The target is glutathione transferase from Bdelloidea.

Target sequence: MSTYKLYYFNGRGRAEISRLIFAAAGQKFHDIRYEESEWPTHKTEMPLGQIPVLEINGFKLPQSISIARYLAKEFHLAGKNNLEQAKVDAVADTLTDLINKFAPILWEEEDENKKKEGINKFMTEELPKHLKNLETLGHSYSDGGHFFVGNNLTWVDLYVYDMAQNLLEIDGNLFNQYPWLKANRKEVEKQPRIAAYLKSRPITPY

Starting binder, a nanobody, numbered sequentially along its chain: QVQLQESGGGLVQPGGSLRLSCAASGTISLIIRMGWYRQAPGKERELVASIANSLPPQYAESVEGRFTISRDNVKNTLYLQMNSLKPEDTAMYYCRDNYGKSWGQGTQVTVSS

The two are predicted to dock like this:
């Protein structure tokens, strides 16, 4: 039996995908949440001086998406075979393209006027193509249901679910124009262990 | 940077109510997510209520059903309605842009008989 410790700040951020994977698997882990004031004393304990980090029986694995893929493979949430895993990775990479455009604006920009302008431009000019691409992949890779790949939950359903929360906080009606993504979100929420986790998780600033 | 000023704290008996206000120097509609935090003596600050522009508010389990967060973008103000107050709600209360870096001075809430 592996011992899992997940190190991050007290926020969803880049760690929440891993927490959702643990929840979907019903796997207990140590959810270690640093306050920003205590982080400097722990920074040198981490391989790249960054979090999230997953400790697996003492081995510290950095990089949020590497962690997510490791856990997904361990818990059979990564696709049934090589082609399904490639489809899962294609969805993940498509979402990562979206995140790379959006994160500097939402999470890193400190000037509030620049943030508002960037958010408005992103939501109107950039976001629609990314959401359309995700819907294309969902329609193409799904077996008629509303999981992205095949007919089973994989970690990319959770990854899209978590990231979409940030977008829906900006525009709660966003998915009215993206019915497949709307249905996918509802399908994730129906998963019993996910529903329980979403109800019980702490509220956090981000 | 929008500056935020908390007010409305005070001394109340258990079971009482208070309404905290958070006045902004800038436009709060530019702020995607705001929150009320509290810090009891000897404890870390904790988020107790959070509100985004377009989604329902979220609450810590300890205050669910008793506290209500709201924002008035016309008055440029964030509110926390606190009902059924308990001694354990005693703390300094702060409002904040959840993505911001600065804290105001806060407003003290004391619940005692």
């Amino acid at each position: 039996m592996s011992t899992y410790k997940l190190y991050y700040f007290n926020g969803r951020g880049r760690a929440e995908i891993s927490r959702l994977i643990f929840a979907a698997a019903g796997q207990k882990f140590h959810d270690i949440r640093y306050e920003e004031s205590e982080w400097p004393t722990h920074k040198t304990e981490m391989p790249l001086g960054q979090i999230p980090v997953l400790e697996i029986n003492g081995f510290k694995l950095p990089q949020s998406i590497s962690i997510a893929r490791y856990l997904a493979k361990e818990f059979h949430l990564a696709g049934k075979n090589n082609l399904e895993q490639a489809k899962v990775d294609a969805v993940a990479d498509t979402l990562t393209d979206l995140i790379n455009k959006f994160a500097p604006i939402l999470w890193e920009e400190e000037d509030e006027n620049k943030k508002k302008e960037g958010i408005n431009k992103f939501m109107t000019e950039e976001l629609p193509k990314h959401l359309k691409n995700l819907e294309t992949l969902g329609h193409s890779y799904s077996d008629g249901g509303h999981f992205f790949v095949g007919n089973n939950l994989t970690w990319v359903d959770l990854y899209v679910y978590d990231m979409a929360q940030n977008l829906l906080e900006i525009d709660g009606n966003l998915f009215n124009q993206y019915p497949w993504l709307k249905a996918n979100r509802k399908e994730v929420e129906k998963q019993p262990r996910i529903a329980a986790y979403l109800k019980s998780r702490p509220i956090t600033p981000y | 940077q929008v500056q935020l000023q908390e007010s409305g704290g005070g001394l109340v008996q258990p079971g009482g109510s208070l309404r905290l206000s958070c006045a902004a120097s800038g436009t709060i509609s530019l702020i995607i997510r705001m929150g009320w935090y509290r810090q009891a003596p000897g404890k870390e600050r904790e988020l107790v209520a959070s509100i985004a522009n377009s989604l329902p508010p979220q609450y810590a389990e300890s205050v669910e059903g008793r506290f209500t967060i709201s924002r008035d973008n016309v008055k440029n103000t964030l509110y926390l309605q606190m009902n059924s107050l308990k001694p354990e709600d005693t703390a300094m209360y702060y409002c904040r842009d959840n993505y911001g870096k600065s804290w105001g001075q806060g407003t003290q809430v004391t619940v005692s008989s």

All structures and binding outcomes here are computed predictions, not measurements.

The binder's Ala52, in CDR2, rests against the target's Glu169. Does lysine in place of Ala52 leave the target bound more firmly than the starting design does?

Prediction: No, far less firmly. The mutant finds no reliable binding position. A positive charge beside a glutamate looks attractive, but the site probably lacks room for so long a side chain.

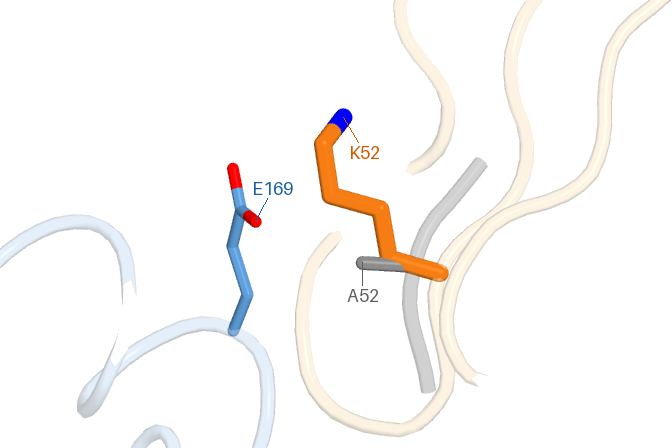
Lysine in place of Ala52 beside the target's Glu169, with the old side chain gray, the new one orange and target residues blue. These views use one predicted model apiece and draw its polar contacts as dashes; only those that persist from model to model count as bonds in the text.

In CDR1, the binder's Ile32 lies against the target's Ile119, Glu169 and Ile170. Good or bad for binding: tyrosine in place of Ile32?

Prediction: Good, and this mutant becomes the incumbent, the design to beat. Tyrosine keeps the same partners, and its broad ring may cover the isoleucines better. Elsewhere, the binder's Asn53 gains a hydrogen bond to the backbone of Ile170, and its Tyr99 reaches the target's Glu112 and Lys115.

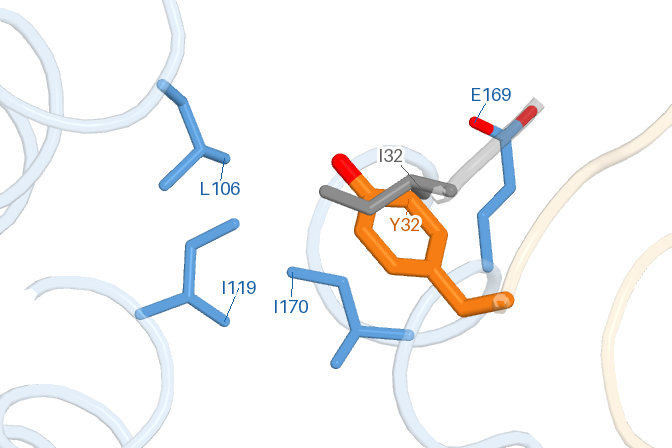
Tyrosine in place of Ile32, with the target's Leu106, Ile119, Glu169 and Ile170.

The incumbent's Tyr99, in CDR3, leans on the target's Glu112, Lys115 and Lys116. Suppose someone puts phenylalanine in place of Tyr99. Is that an upgrade for binding?

Prediction: No, a downgrade. The ring trades those charged neighbours for the target's Leu106, and the binder's Asn53 loses its hydrogen bond. The missing hydroxyl may suit the polar surroundings.

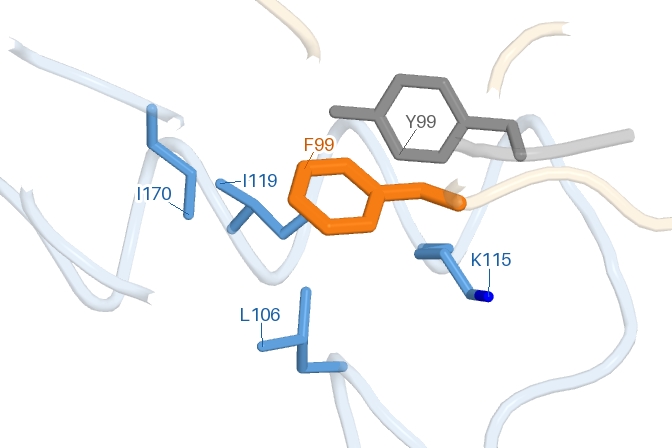
Phenylalanine in place of Tyr99, the old binder laid onto the new pose, with the target's Leu106, Lys115, Ile119 and Ile170.

The binder's Ser54, in CDR2, sits against the target's Gly172. What does alanine in place of Ser54 do to complex formation?

Prediction: Complex formation is strongly disfavoured, and no dependable pose emerges. Only a hydroxyl is removed, which suggests that a polar group matters beside the exposed backbone of this target loop.

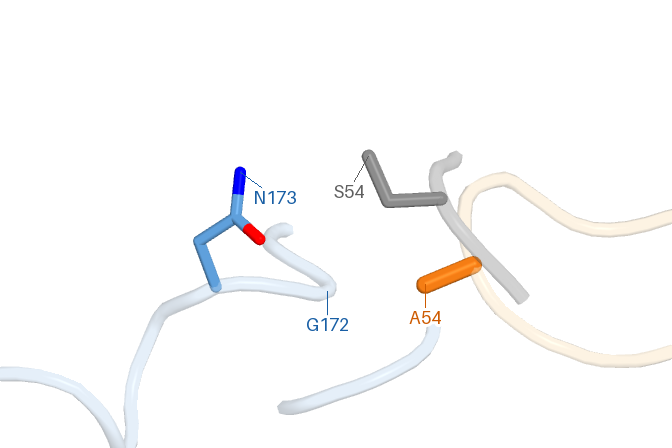
Alanine in place of Ser54, near the target's Gly172 and Asn173.

Lys101, in the binder's CDR3, touches the target's Glu110. Would arginine in place of Lys101 be a step backward?

Prediction: Yes, binding worsens sharply. Arginine keeps both the positive charge and the contact with Glu110, so the contacts do not explain the loss.

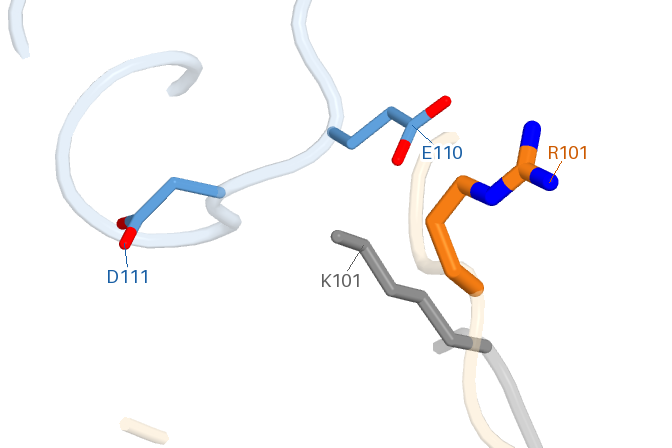
Arginine in place of Lys101, with the target's Glu110 and Asp111.

The binder's Tyr59, in CDR2, only grazes the target's Ile203, while its Tyr99 still meets the target's Glu112, Lys115 and Lys116. Is tryptophan in place of Tyr59, together with phenylalanine in place of Tyr99, harmful or helpful to the complex?

Prediction: Harmful. Trp59 stays at the fringe, and Phe99 this time keeps the old partners and adds the target's Ile119. The contacts show no obvious fault, though the result fits the earlier setback with Phe99 alone.

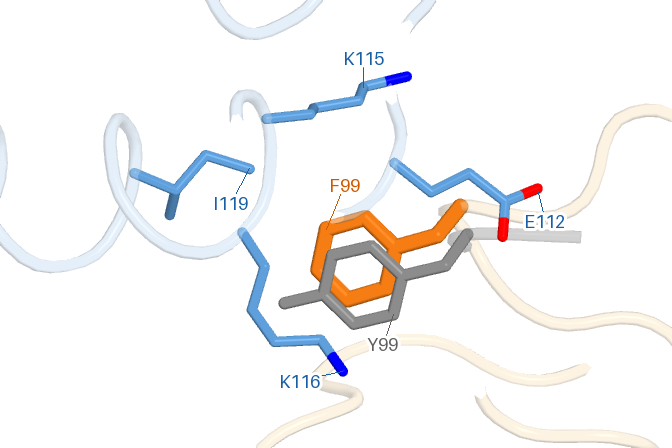
Phenylalanine in place of Tyr99, with the target's Glu112, Lys115, Lys116 and Ile119.

Return to the binder's Lys101, beside the target's Glu110. Does serine in place of Lys101 hold the target more firmly than the incumbent does?

Prediction: No, much less firmly. Ser101 makes a backbone hydrogen bond to the target's Glu112 but loses Glu110. The binder's Asp97 ends up near Glu112, negative against negative, and its Asn53 loses its hydrogen bond. Serine may be too short to cover this acidic loop.

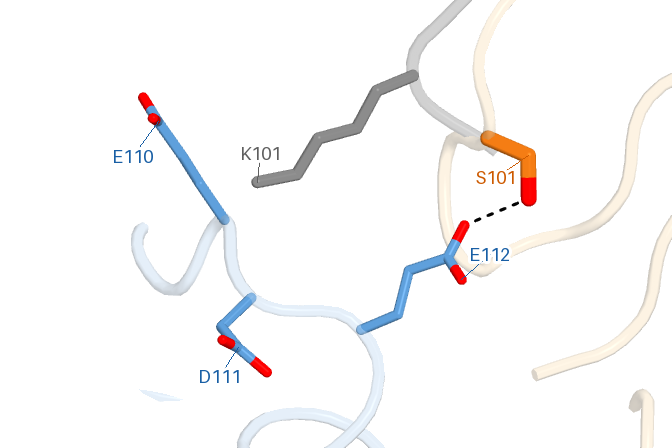
Serine in place of Lys101, with the target's Glu110, Asp111 and Glu112.

In CDR2, the binder's Ser50 has no lasting contact with the target, while its Leu55 lies on the target's Leu168 and Glu169. Good or bad for binding: proline in place of Ser50 plus tyrosine in place of Leu55?

Prediction: Very bad. Pro50 brushes the target's Ile203 and Tyr55 adds Gln165, but the whole binder shifts. Its Glu44 leaves the target's Glu35, its Asn53 loses its hydrogen bond, and its Asp97 approaches the like-charged Glu112. Either a stiffened backbone or a bulkier ring could be responsible.

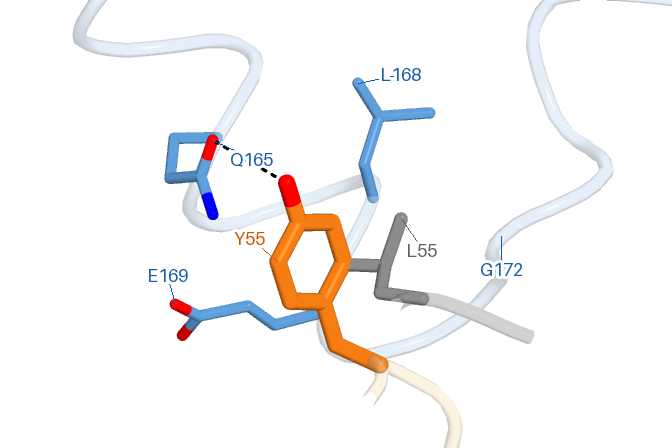
Tyrosine in place of Leu55, with the target's Gln165, Leu168, Glu169 and Gly172.

Suppose the binder has glutamine in place of Ser54, its contact with the target's Gly172. Is that an upgrade?

Prediction: No, a downgrade. Glutamine hydrogen-bonds to the backbone of Gly172, but the binder's Asn53 loses its own bond, and its Tyr99 slips off the target's Glu112 and Lys116. It fares better than alanine, so polarity probably helps, while the extra length may unsettle other contacts.

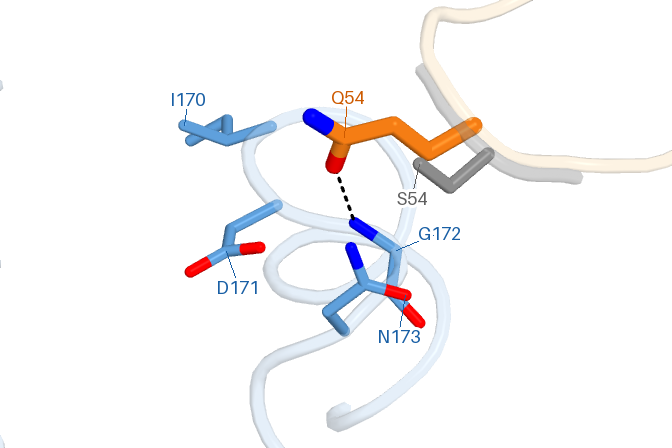
Glutamine in place of Ser54, with the target's Ile170, Asp171, Gly172 and Asn173.

The binder's Arg33, in CDR1, forms a salt bridge with the target's Glu169 and a hydrogen bond to the backbone of Pro205, despite the target's positive Arg12 nearby. The binder's Leu55 covers Leu168 and Glu169. How is complex formation affected by alanine in place of Arg33 with glutamine in place of Leu55?

Prediction: It is heavily disfavoured, with no credible docking arrangement. The pair removes both a salt bridge and a hydrophobic side chain around Glu169, and their shares of the loss cannot be separated.

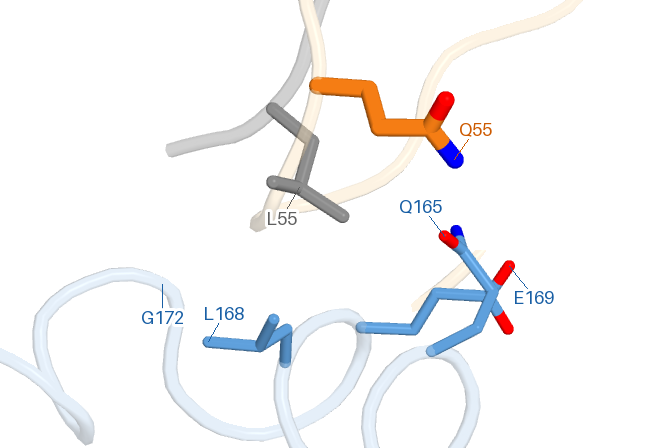
Glutamine in place of Leu55, with the target's Gln165, Leu168, Glu169 and Gly172.

The binder's Asn98, in CDR3, makes only glancing contact with the target's Lys115. Would leucine in place of Asn98 be a step backward?

Prediction: No, a step forward, and the incumbent now carries Tyr32 and Leu98. Leucine merely skims the target's Pro205, so the benefit is probably indirect. The binder's Asp97 gains a salt bridge with the target's Lys116, Arg33 settles against Pro205, and Tyr99 reaches Leu106. These seem to outweigh the loss of the Asn53 hydrogen bond and of Tyr99's contacts with Glu112 and Lys116.

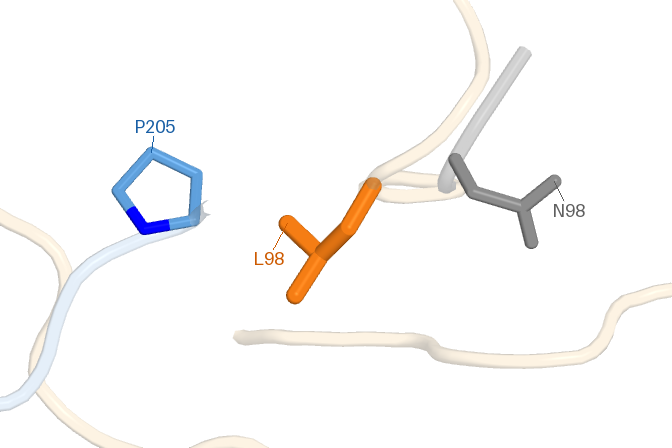
Leucine in place of Asn98, near the target's Pro205.

The incumbent's Tyr32 covers the target's Ile119 and Ile170, and its Ala52 meets the target's Glu169. Is isoleucine in place of Tyr32, along with serine in place of Ala52, harmful or helpful?

Prediction: Harmful. Both positions keep their partners, and the binder's Ser54 gains a hydrogen bond to the backbone of Gly172. However, its Leu55 loses touch with Gly172 and its Tyr99 with Ile170. Undoing the earlier gain at position 32 could account for the result, leaving serine's effect unclear.

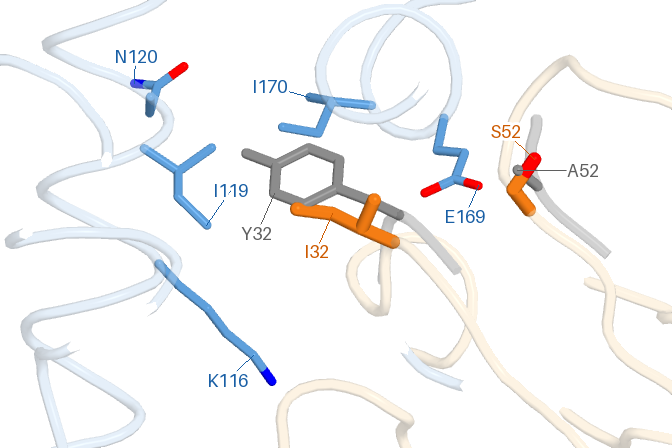
Isoleucine in place of Tyr32 and serine in place of Ala52, with the target's Lys116, Ile119, Asn120, Glu169 and Ile170.

The binder's Arg33 now pairs with the target's Glu169 and hydrogen-bonds to the backbone of both Thr204 and Pro205, still close to Arg12. Does tyrosine in place of Arg33 give a firmer hold than the incumbent has?

Prediction: No, a far weaker one. Tyrosine hydrogen-bonds to Glu169 and touches Pro205, as the binder's Leu98 now does, but the salt bridge and backbone bonds disappear. Arginine's charge and multiple hydrogen-bond donors appear to be worth much more than relief from the repulsion of Arg12.

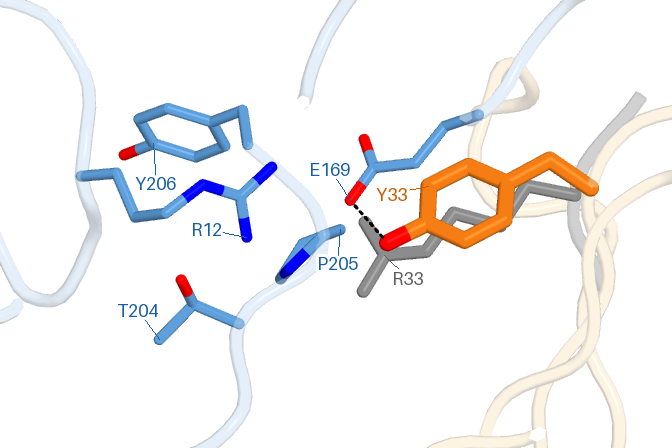
Tyrosine in place of Arg33, with the target's Arg12, Glu169, Thr204, Pro205 and Tyr206.

The binder's Tyr32 rests on the target's Ile119 and Ile170, and its Gly100, in CDR3, just brushes the target's Glu112. Good or bad for binding: tryptophan in place of Tyr32 with proline in place of Gly100?

Prediction: Very bad. Trp32 extends to the target's Lys116 and the binder's Tyr37 meets Pro205, but Pro100 makes no steady contact and Asp97 loses its salt bridge to Lys116. The larger ring may crowd that lysine, or proline may distort CDR3.

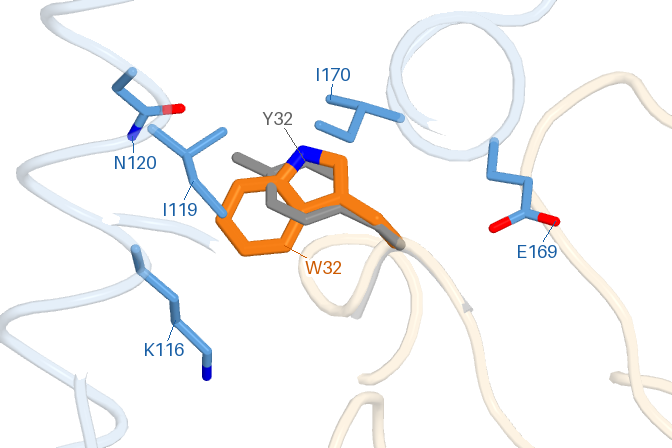
Tryptophan in place of Tyr32, with the target's Lys116, Ile119, Asn120, Glu169 and Ile170.

The binder's Ala52 still sits against the target's Glu169. Suppose someone swaps in isoleucine in place of Ala52. Is that an upgrade?

Prediction: No, a severe downgrade, with no trustworthy pose. Charged lysine and hydrophobic isoleucine give the same result here, which points to size as the likely obstacle.

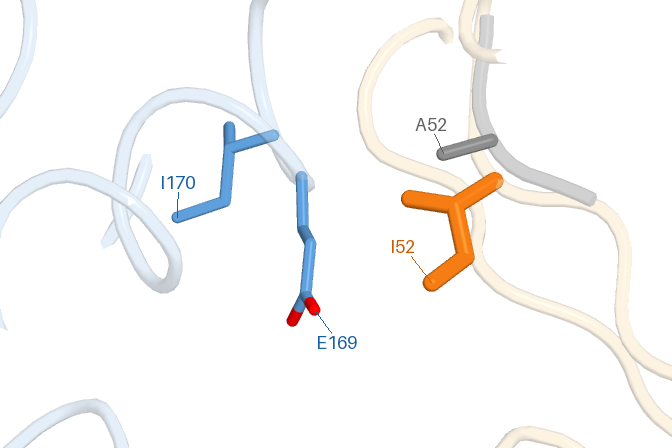
Isoleucine in place of Ala52, near the target's Glu169 and Ile170.

The binder's Tyr59 grazes the target's Ile203, and its Lys101 now makes a backbone hydrogen bond to the target's Glu112. What happens to complex formation with histidine in place of Tyr59 and tyrosine in place of Lys101?

Prediction: Complex formation is favoured, and both edits join the incumbent. His59 remains peripheral. Tyr101 keeps the backbone bond, lies along the target's Glu110, Glu112 and Lys115, and hydrogen-bonds to Lys115 and the backbone of Glu109. A polar ring may span this surface in a way that lysine, arginine and serine cannot, although neither edit is tested alone.

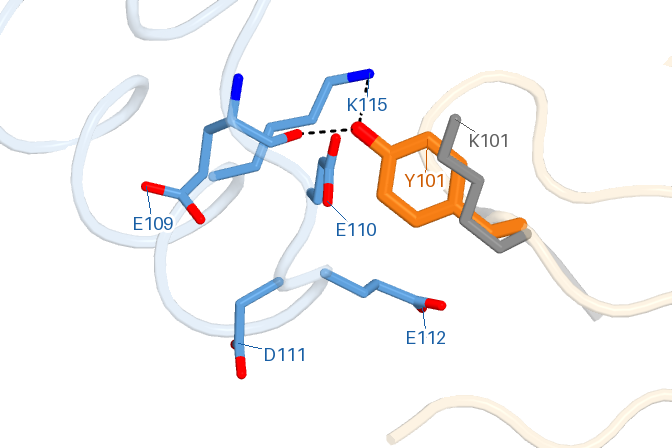
Tyrosine in place of Lys101, with the target's Glu109, Glu110, Asp111, Glu112 and Lys115.

The binder's Leu30, in CDR1, touches the target's Lys116, and its Gln58, in CDR2, touches the target's Ile203. Would arginine in place of Leu30 plus isoleucine in place of Gln58 be a step backward?

Prediction: Yes, binding worsens greatly, and no convincing complex forms. Arginine would bring positive charge up to Lys116, a plausible source of repulsion, but Ile58 could also contribute.

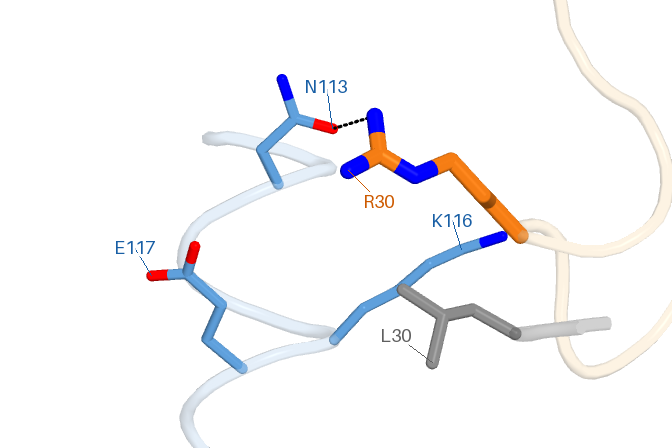
Arginine in place of Leu30, near the target's Asn113, Lys116 and Glu117.

The binder's Ser54 adjoins the target's Gly172, while its Asp97, in CDR3, forms a salt bridge with the target's Lys116 near the like-charged Glu112. Is tryptophan in place of Ser54, combined with glutamine in place of Asp97, harmful or helpful?

Prediction: Very harmful, leaving the binding position uncertain. Tryptophan may be too bulky for the loop around Gly172, and neutral glutamine cannot form the salt bridge. Either could be enough.

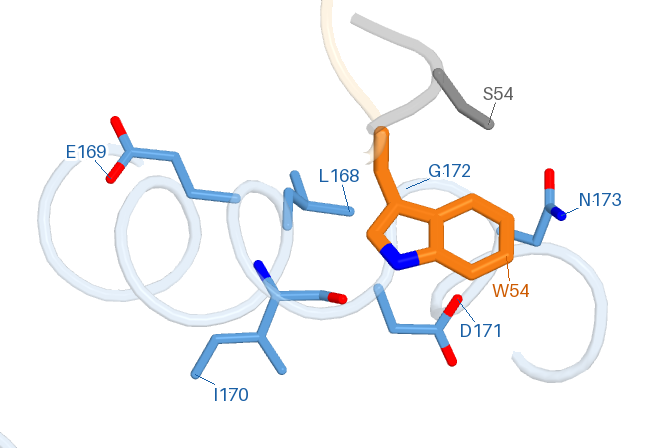
Tryptophan in place of Ser54, beside the target's stretch from Leu168 to Asn173.

The best design overall carries Tyr32, His59, Leu98 and Tyr101. It is predicted to bind far better than the starting nanobody, with a confidently modelled interface.

Final sequence: QVQLQESGGGLVQPGGSLRLSCAASGTISLIYRMGWYRQAPGKERELVASIANSLPPQHAESVEGRFTISRDNVKNTLYLQMNSLKPEDTAMYYCRDLYGYSWGQGTQVTVSS

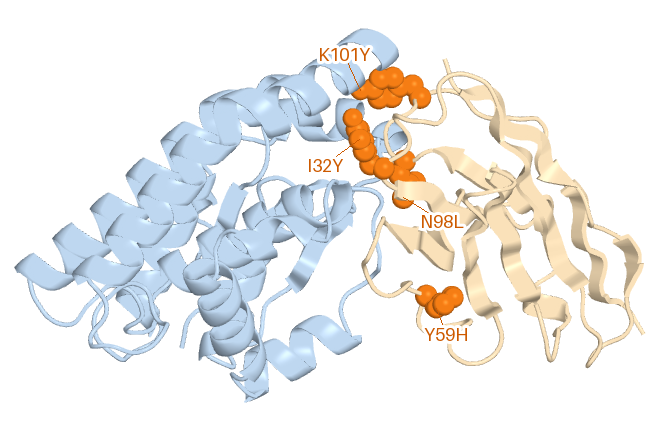
The final complex, with the target pale blue, the binder pale orange and the side chains that differ from the start as orange spheres.

Against this target, the predictions favour a binder that surrounds Glu169 with Arg33 for charge pairing and backbone bonds to Thr204 and Pro205, a small Ala52, and a hydrophobic Leu55 that also covers Leu168. Beside the target's Gly172, they favour the short, polar Ser54. The target's Ile119 and Ile170 suit tyrosine at binder position 32, with Tyr99 alongside, while its Ile203 to Pro205 stretch is met by framework Leu47, Gln58 and Leu98.

On the target's charged surface from Glu109 to Lys116, the favoured design places Tyr101 for contact and hydrogen bonding, and Asp97 and Leu30 against Lys116. The evidence for Leu30, Leu55, Gln58, Asp97 and Tyr101 comes from paired edits and is less certain.

The predictions argue against bulk at binder position 52, replacing Arg33 or Ser54, removing the hydroxyl of Tyr99, and arginine or serine at 101. Prolines at 50 and 100 and positive charge facing the target's Lys116 also warrant caution, though each appears only alongside another edit.